Fitting an antibody Fv to 4a-hydroxytetrahydrobiopterin dehydratase

A glutamate on a helix, lying beside a patch of leucine and isoleucine side chains, distinguished the site studied on 4a-hydroxytetrahydrobiopterin dehydratase from Actinocrinis sp. Every structure and binding effect described here was predicted by computation, not measured.

Target sequence: MAERAPLDHRTVEHLLGSLEGWTREGDTIRRVYQADDFPGAIHLVNVVAVLAEQARHHPDIDIRWRTLTFTLSTHDAGDKVTMADIRLAEQINDAISTQPAAR

Starting Fv: VH: QVQLQQSGPELVKPGVSVKISCKASGYEGDFSRLYWVKQRPGQGLEWIGWINPFIGSLKYNEKFKGKATLTADTSSSTASMQLSSLTSEDSAVYFCARRYKQKEDYWGQGTSVTVSS VL: DIVLTQSPASLAVSLGQRATISCRASESYSLNNPYVINWYQQKPGQPPKLLIYRITSLASGIPARFSGSGSRTDFTLTINPVEADDVATYYCQQRTYRSVTFGSGTKLEIK

Folding the sequences together gives this model.
Amino acid sequence: MAERAPLDHRTVEHLLGSLEGWTREGDTIRRVYQADDFPGAIHLVNVVAVLAEQARHHPDIDIRWRTLTFTLSTHDAGDKVTMADIRLAEQINDAISTQPAAR
Amino acid sequence: QVQLQQSGPELVKPGVSVKISCKASGYEGDFSRLYWVKQRPGQGLEWIGWINPFIGSLKYNEKFKGKATLTADTSSSTASMQLSSLTSEDSAVYFCARRYKQKEDYWGQGTSVTVSS
Amino acid sequence: DIVLTQSPASLAVSLGQRATISCRASESYSLNNPYVINWYQQKPGQPPKLLIYRITSLASGIPARFSGSGSRTDFTLTINPVEADDVATYYCQQRTYRSVTFGSGTKLEIK
């Protein structure tokens, strides 16, 4: 599959069916995640940074205290969603699942 | 409520292949990541791999690459695992499992595979 | 890959007492190797059942007499008080986004 080819909105919606917490927001996909505390939020950002570097594909990350918003689209695909975005969203969900519970 | 129903027991000769199925019910059109686990008699648990058929992603435990092949059909809510070139080491109970929101696990009842000469 | 070493291999505990099961991971958590420890119960002829996820969190429908703790490489499942229904084999499980590993199991019996 062409990793960076634009996906139509119908295909994006179908793929999101297996991506807990992700929604389509126009030509992006987005997940809002609230960590248990601020250090936990920053820890998750650092885990995601490692994943993004390995994938050579990076989300926009908005940090508001312990609430994170991850936004994905592909600039060189006309700022549309591609399989690169979908695969990284799956990896971000895996990173969320490896977060230790706050003490 | 999700239920995972696996295919019945298999008694086979060495060298053949077998296909184990896992059918999800109570799961409306959202067929997420499914895990496969091996358990030999009196032994512990081994992870084989997982598949997400919506995205087309999958991952194998390196030990099972070439032994196990995972597939899924979202229209029938059925996942399958094929085990090739069977030996006595492949005699085990095989489970499929699905994790939901981290706090819930759903497991199939297990499929016994017995390889005998 | 991560190796999980459980101890003891078996234990016998009186009804109403505390049971403690240990799980040691061969590698520490890191940003390049993030993982969590889960705990499973398995009775003969049945599939495993999730007890504890993310080291300390109680799974749906699991009574509070089950608890998990630990950090770095050392993790513990505690059952307090032990009841007759707890006769089973217990497995720790390490989960990353790359792999899943199970411990060798600990058989719990009532004395």
């Amino acid at each position: 599959m062409a990793e960076r080819a634009p996906l139509d909105h119908r295909t994006v919606e179908h793929l999101l069916g297996s991506l807990e917490g992700w929604t389509r927001e126009g030509d992006t996909i987005r997940r809002v995640y609230q960590a248990d505390d601020f250090p936990g939020a920053i820890h998750l950002v650092n885990v995601v940074a490692v994943l993004a570097e390995q994938a050579r594909h990076h989300p926009d990350i908005d940090i508001r205290w312990r609430t994170l918003t991850f936004t994905l689209s592909t600039h060189d695909a006309g700022d549309k969603v591609t399989m690169a975005d979908i695969r990284l969203a799956e990896q971000i969900n895996d990173a969320i699942s490896t977060q230790p519970a706050a003490r | 409520q999700v239920q995972l129903q696996q295919s019945g027991p298999e008694l086979v000769k060495p060298g053949v292949s077998v296909k184990i199925s896992c059918k999800a019910s109570g799961y409306e059109g959202d067929f997420s990541r499914l895990y496969w686990v091996k358990q030999r008699p009196g032994q512990g648990l081994e992870w084989i791999g997982w598949i997400n058929p919506f995205i087309g992603s999958l991952k194998y435990n390196e030990k099972f690459k070439g032994k196990a092949t995972l597939t899924a059909d979202t229209s029938s809510s059925t996942a399958s695992m094929q085990l090739s070139s069977l030996t006595s080491e492949d005699s085990a109970v095989y489970f499929c499992a699905r994790r939901y929101k981290q706090k819930e696990d759903y497991w199939g009842q297990g499929t016994s595979v017995t390889v005998s000469s | 890959d991560i190796v999980l070493t459980q101890s003891p291999a078996s234990l016998a505990v009186s009804l109403g007492q505390r049971a403690t099961i240990s799980c040691r991971a061969s590698e520490s958590y890191s940003l390049n190797n993030p993982y969590v420890i889960n705990w499973y119960q398995q009775k003969p002829g049945q599939p495993p059942k999730l007890l504890i996820y993310r080291i300390t969190s109680l799974a749906s429908g699991i009574p509070a007499r089950f608890s998990g703790s630990g950090s770095r490489t050392d993790f513990t499942l505690t059952i307090n008080p032990v009841e007759a229904d707890d006769v089973a084999t217990y497995y720790c499980q390490q989960r990353t986004y790359r792999s899943v590993t199970f411990g060798s199991g600990t058989k719990l019996e009532i004395k």

Binder residues are marked HC (heavy chain) or LC (light chain) and numbered sequentially along each chain, not by an antibody convention. Unmarked residues belong to the target.

In the starting model, that glutamate, Glu90, formed a salt bridge with HC Arg33 and hydrogen bonds with HC Asn52 and HC Ser57. The light chain lay across His43, Val47 and the C-terminal tail. Each trial modified the baseline, meaning the best design so far, and only improvements were carried forward.

Trial 1. The binder received HC F54I + LC V36T + LC T56R. HC Phe54 had rested against His14 and Ser18, LC Val36 lay on Thr98, and LC Thr56 grazed Ala101. The predicted outcome was an improvement, and this design became the baseline. HC Ile54 added Leu15 to its contacts, LC Thr36 stayed on Thr98, and LC Arg56 hydrogen-bonded to the Ala101 backbone while lying against Arg103 despite their like charges. Better nonpolar packing or a firmer hold on the tail could have contributed.

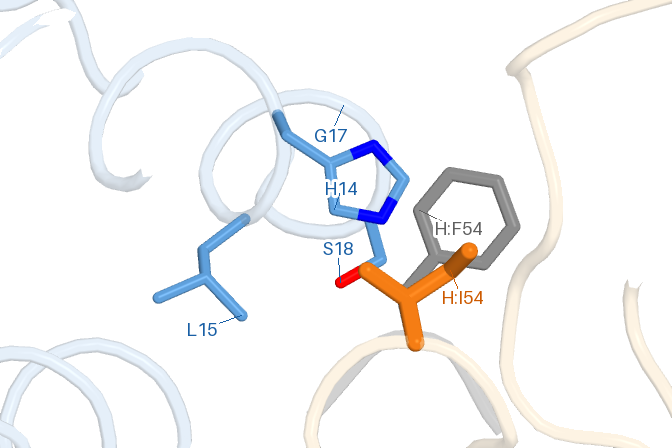
HC F54I beside His14, Leu15 and Ser18, with the old side chain gray, the new one orange and target residues blue. In every panel, a dashed line is a polar contact in that particular model; the text goes by what most predictions agree on, which may be fewer bonds.

Trial 2. HC Q102H + LC T36H + LC R54S replaced residues that touched Ser97, Thr98 and Ala101, respectively; LC Arg54 also hydrogen-bonded to the tail backbone. With these mutations, predicted binding came out far weaker than for the baseline. The binder shifted, both new LC residues lost steady contact, and HC His102 only brushed Glu20. Releasing the tail was a likely cause.

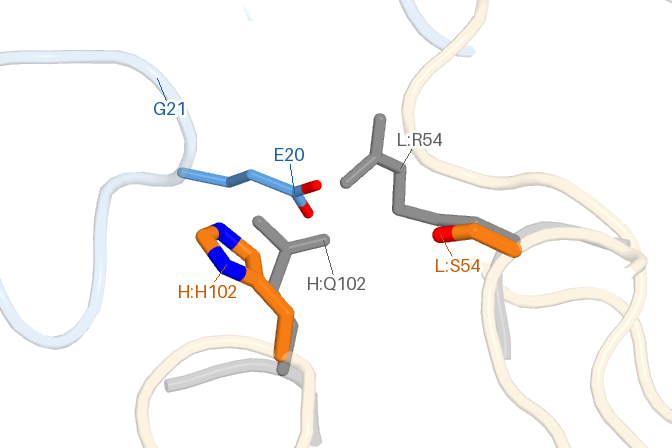
LC R54S + HC Q102H near Glu20 and Gly21, with the old binder laid onto the new pose.

Trial 3. HC I54F + HC I55F replaced two isoleucines, the first lying on His14, Leu15 and Ser18, the second on Leu19 and Ile86. Modelling the pair suggested much poorer binding. HC Phe54 lost Leu15, which HC Phe55 picked up, and HC Asn52 lost its hydrogen bond to Ser18. Two adjacent rings may have been too bulky to preserve the loop's polar contacts.

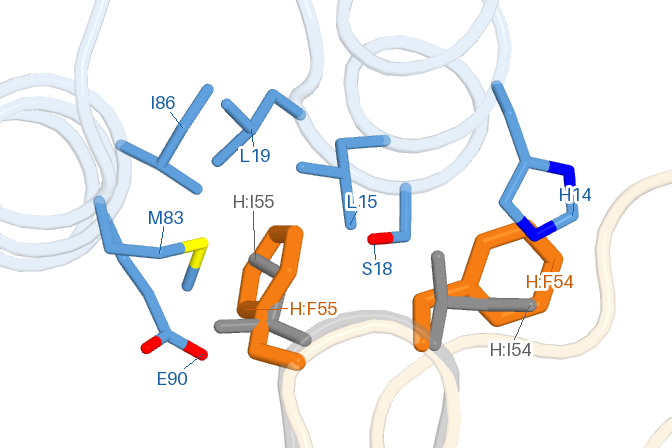
HC I54F + HC I55F among His14, Leu15, Ser18, Leu19 and Ile86.

Trial 4. HC I54L + HC I55F + HC R99S altered the same isoleucines and an arginine with no lasting target contact. The model indicated a greatly weakened interface. The binder adopted a different pose, with HC Leu54 away from Leu15 and HC Phe55 against Met83, Ile86, Arg87 and Glu90. Nonpolar character alone apparently could not hold the loop in place, although the arginine's loss might also have mattered.

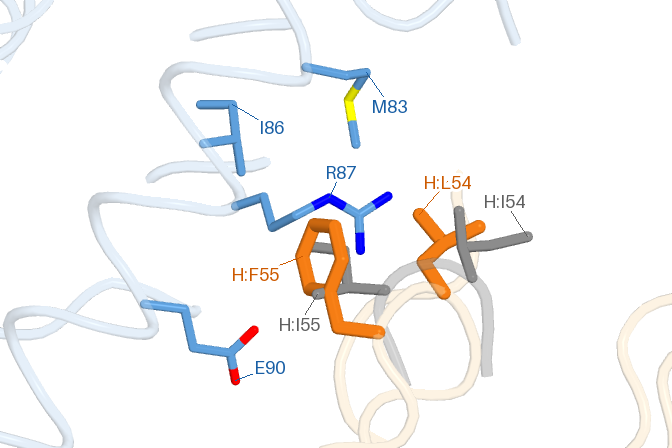
HC I54L + HC I55F near Met83, Ile86, Arg87 and Glu90, with the old binder laid onto the new pose.

Trial 5. The mutations were HC N52Q + LC T36I + LC R56Q. HC Asn52 had hydrogen-bonded to Ser18 and Glu90, while the LC residues touched Thr98, Ala101 and Arg103. The computed outcome was a steep decline. In a shifted pose, HC Gln52 scarcely reached either partner, and both LC positions disengaged. Glutamine's extra methylene may have misplaced the HC amide, compounding the losses at the tail.

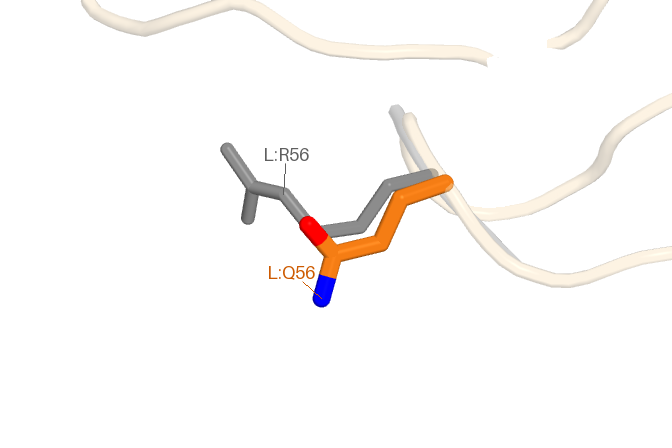
LC R56Q, with the old binder laid onto the new pose and no target residue close enough to draw.

Trial 6. HC R33W + HC S57K replaced the arginine that paired with Glu90 and Asp94 and the serine that hydrogen-bonded to Glu90. With both mutations, predicted binding came out far weaker than for the baseline. The binder could not be placed reliably, so its new contacts were unknown. Tryptophan cannot form salt bridges, and a lysine elsewhere presumably failed to compensate.

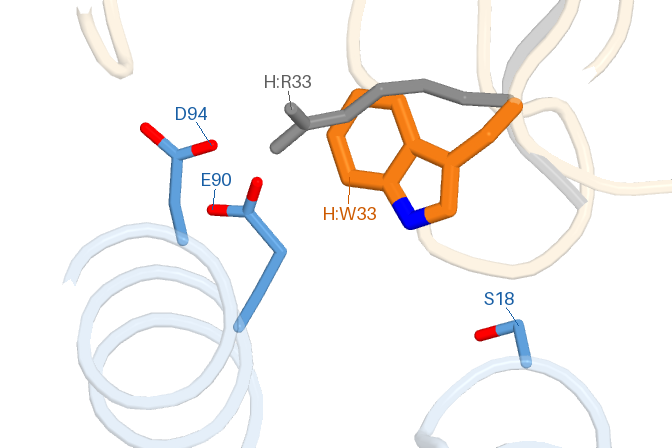
HC R33W with Ser18, Glu90 and Asp94.

Trial 7. HC I54D + LC Y29R + LC S57T changed the isoleucine on His14, Leu15 and Ser18, a tyrosine hydrogen-bonded to His43 and Gln99, and a serine skimming Ala101. Calculation suggested much poorer binding. The pose moved, HC Asp54 made only glancing contact, neither new LC residue engaged, and LC packing on Asn46 and Val47 disappeared. A carboxylate, costly to strip of water, probably suited the Leu15 patch badly, though its effect was not isolated.

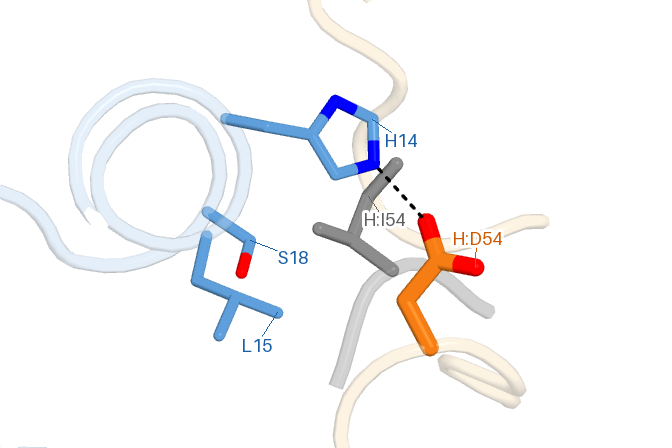
HC I54D beside His14, Leu15 and Ser18.

Trial 8. HC R33I + HC N52L + LC P34Y replaced two polar partners of Glu90 and a proline resting on Val47. According to the model, the interface was severely weakened. No dependable pose emerged to explain why. Plausibly, the hydrocarbon side chains left Glu90 short of hydrogen-bond donors, or the tyrosine was too large for the proline's place.

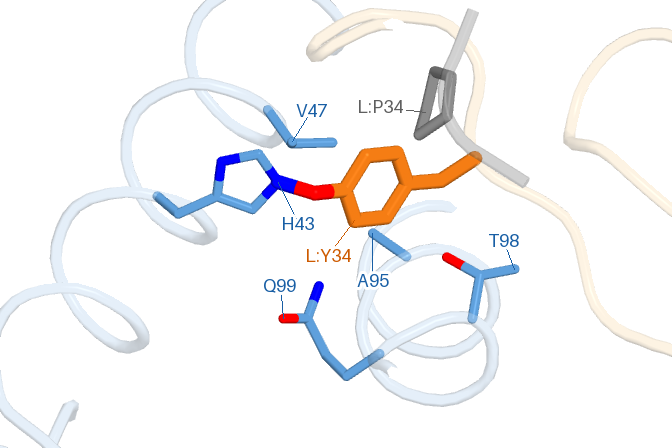
LC P34Y with His43, Val47 and Thr98.

Trial 9. HC I55L + HC R99S changed the isoleucine on Leu19 and Ile86 and the arginine that lacked a steady partner. The predicted outcome was a large decline. The binder settled differently, with HC Leu55 leaving Leu19 and making a backbone hydrogen bond to Arg87, while HC Ser99 remained unengaged. Either isoleucine's branching or an indirect structural role of the arginine might have maintained the original pose.

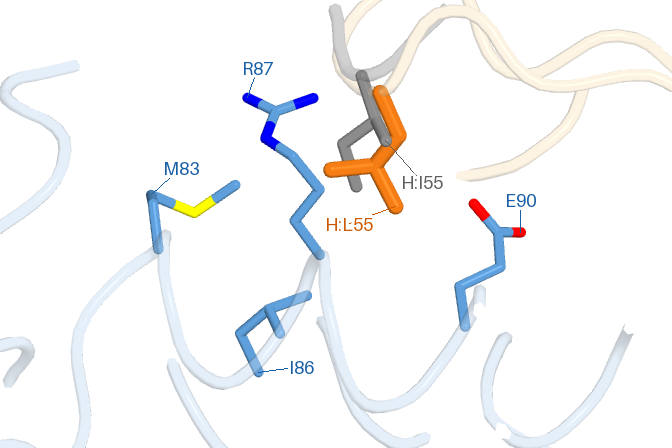
HC I55L near Ile86, Arg87 and Glu90, with the old binder laid onto the new pose.

Trial 10. HC I54H + LC Y35I replaced the isoleucine on His14, Leu15 and Ser18 and a tyrosine at the edge of Thr98. With this pair, computed binding came out weaker than for the baseline. LC Ile35 remained marginal, and HC His54 kept His14 and Ser18 but missed Leu15. Phenylalanine had done likewise, suggesting that flat rings fitted this spot less well than isoleucine.

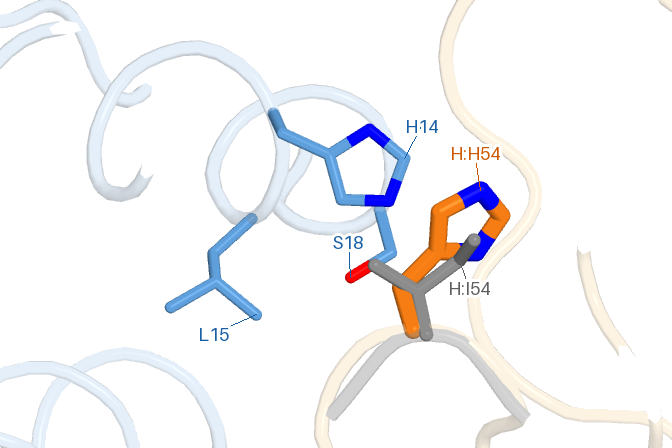
HC I54H beside His14, Leu15 and Ser18.

Trial 11. LC R56N + LC S57A exchanged the arginine lying along Ala101 and Arg103 and the serine that grazed Ala101. Modelling suggested essentially unchanged binding. LC Asn56 lost the backbone hydrogen bond, and both new residues touched the tail only lightly. The arginine's contacts may have been worth little, perhaps because repulsion from Arg103 offset them.

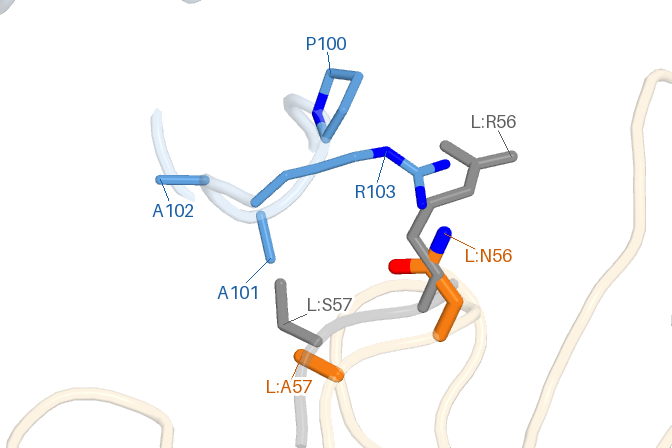
LC R56N + LC S57A beside Pro100, Ala101, Ala102 and Arg103.

Trial 12. LC R95K + LC T96S altered an arginine that brushed Ser97 and Thr98 and a threonine without stable target contact. The model indicated a strengthened interface, and both mutations joined the baseline. LC Lys95 merely grazed Thr98, and LC Ser96 stayed unengaged, so direct contacts did not explain the gain.

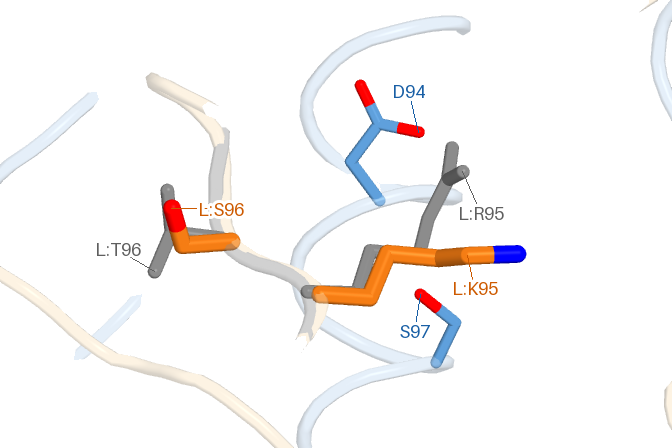
LC R95K + LC T96S near Asp94 and Ser97.

Trial 13. The binder received HC S32G + HC S57T, at serines that had pressed against Ser18 and hydrogen-bonded to Glu90, respectively. The predicted outcome was no appreciable change. HC Gly32 largely released Ser18, while HC Thr57 kept the hydrogen bond and also packed against Glu90. Retaining a hydroxyl probably made threonine an adequate substitute.

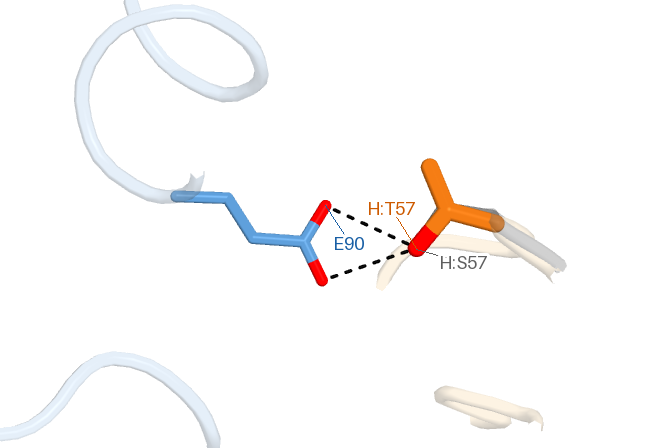
HC S57T beside Glu90.

Trial 14. HC I55F + HC S57Q + LC S57W replaced the isoleucine on Leu19, Ile86 and Glu90, the serine bonded to Glu90, and the serine near Ala101. With these mutations, predicted binding came out far weaker than for the baseline. HC Phe55 added Leu15 and LC Trp57 brushed Asp36, but HC Gln57 made no hydrogen bond to Glu90. HC Asn52 also lost its bond to Ser18, as did LC Arg56 to Ala101. The added bulk likely disturbed these polar contacts.

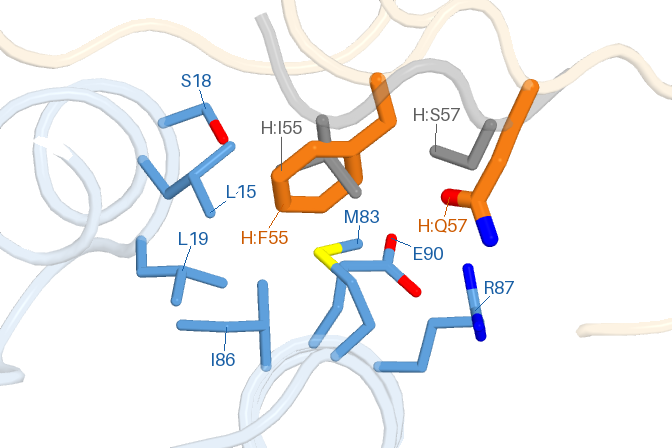
HC I55F + HC S57Q among Leu15, Leu19, Ile86, Arg87 and Glu90.

Trial 15. HC D105A + LC Y29D + LC Y35V changed an aspartate with no steady contact, the tyrosine bonded to His43 and Gln99, and the tyrosine bordering Thr98. Calculation suggested about the same binding. LC Asp29 only skimmed His43, and the other two positions remained peripheral. The hydrogen bonds of LC Tyr29 thus appeared dispensable, unless the accompanying mutations compensated.

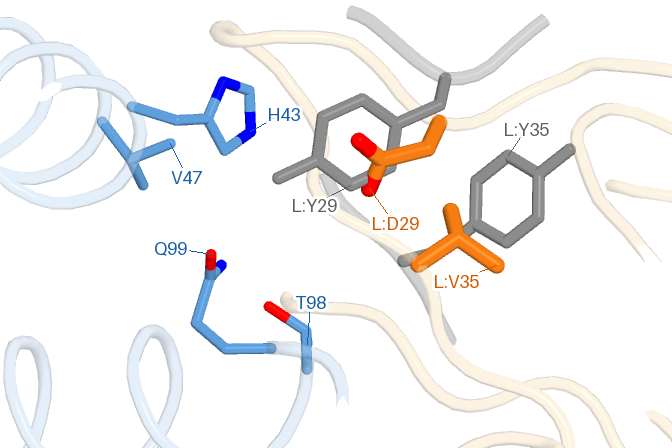
LC Y29D + LC Y35V near His43, Thr98 and Gln99.

Trial 16. LC P34V + LC T36L + LC R54V replaced the residues on Val47 and Thr98 and an arginine that now paired with Asp36 besides bonding to the backbone of Gln99 and Ala101. The model showed a greatly weakened interface. LC Val34 lay on Pro100 instead, and LC Leu36 kept Thr98. LC Val54 lost the salt bridge and hydrogen bonds, and LC Arg56 released Ala101. As in trial 2, a loosened tail was a plausible cause.

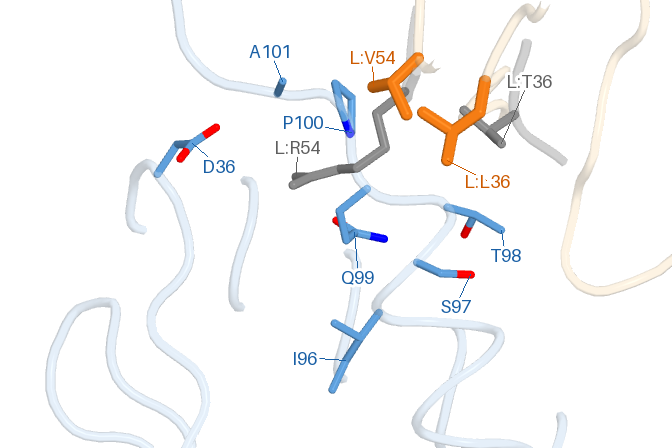
LC R54V + LC T36L with Asp36, Thr98, Gln99 and Ala101.

Trial 17. The mutations were HC S32G + LC P34I, at residues resting on Ser18 and Val47. The computed outcome was a decline. HC Gly32 hardly reached Ser18, while LC Ile34 still met Val47. Because the glycine had been tolerated in trial 13, the likelier cause was the loss of proline, whose ring may have held its loop in shape.

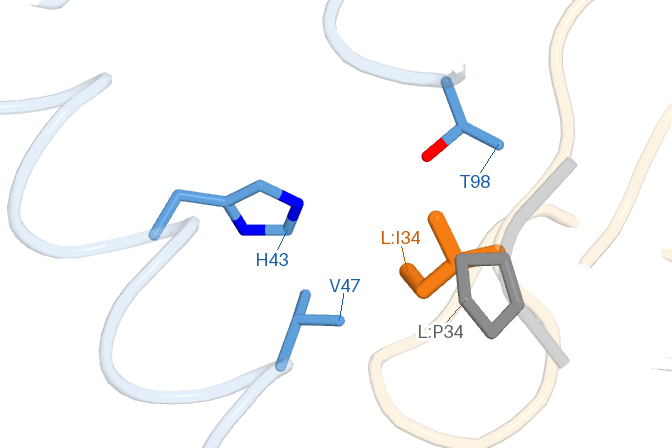
LC P34I near His43, Val47 and Thr98.

Trial 18. LC Y29H + LC T36V + LC S57P changed the tyrosine bonded to His43 and Gln99, the threonine on Thr98 and the serine near Ala101. With this set, predicted binding came out about equal to the baseline. LC His29 lost both bonds and LC Arg56 its packing on Ala101, but LC Val36 spanned Thr98 to Pro100, and LC Pro57 met Ala101. The new packing may have balanced the losses.

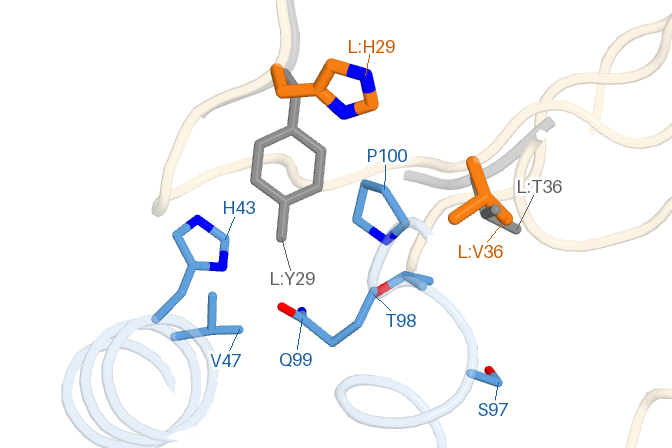
LC T36V + LC Y29H near His43, Thr98, Gln99 and Pro100.

The best design was that of trial 12, carrying HC F54I + LC V36T + LC T56R + LC R95K + LC T96S. It was predicted to bind far better than the starting Fv, and its interface was modelled with confidence.

Final Fv: VH: QVQLQQSGPELVKPGVSVKISCKASGYEGDFSRLYWVKQRPGQGLEWIGWINPIIGSLKYNEKFKGKATLTADTSSSTASMQLSSLTSEDSAVYFCARRYKQKEDYWGQGTSVTVSS VL: DIVLTQSPASLAVSLGQRATISCRASESYSLNNPYTINWYQQKPGQPPKLLIYRIRSLASGIPARFSGSGSRTDFTLTINPVEADDVATYYCQQKSYRSVTFGSGTKLEIK

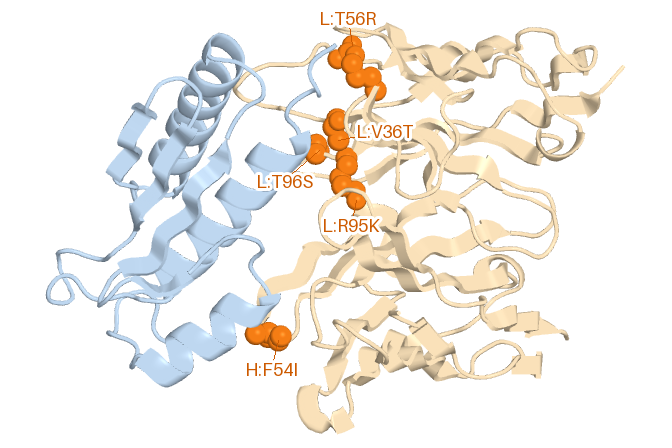
The final complex, with the target pale blue, the binder pale orange and side chains that differ from the start as orange spheres.

Since every trial combined mutations, the preferences of individual positions remained inferences. At Glu90 and Asp94, the predictions favored the positive charge of HC Arg33, supported by a small hydroxyl side chain at HC 57 and by HC Asn52 bonded to nearby Ser18. On Leu15, Leu19 and Ile86, they favored isoleucine at both HC 54 and HC 55.

On the light chain, the predictions favored LC Arg54 to engage Asp36 and the tail backbone, LC Pro34 on Val47, and a compact threonine or valine at LC 36 on Thr98. LC Lys95 and LC Ser96 were favored as a pair for reasons the contacts did not reveal, while LC 29, 56 and 57 tolerated some substitutions. The changes to avoid, by these predictions, were rings or a negative charge in the HC isoleucine pair, longer side chains at HC 52 or HC 57, and the loss of HC Arg33 or LC Arg54.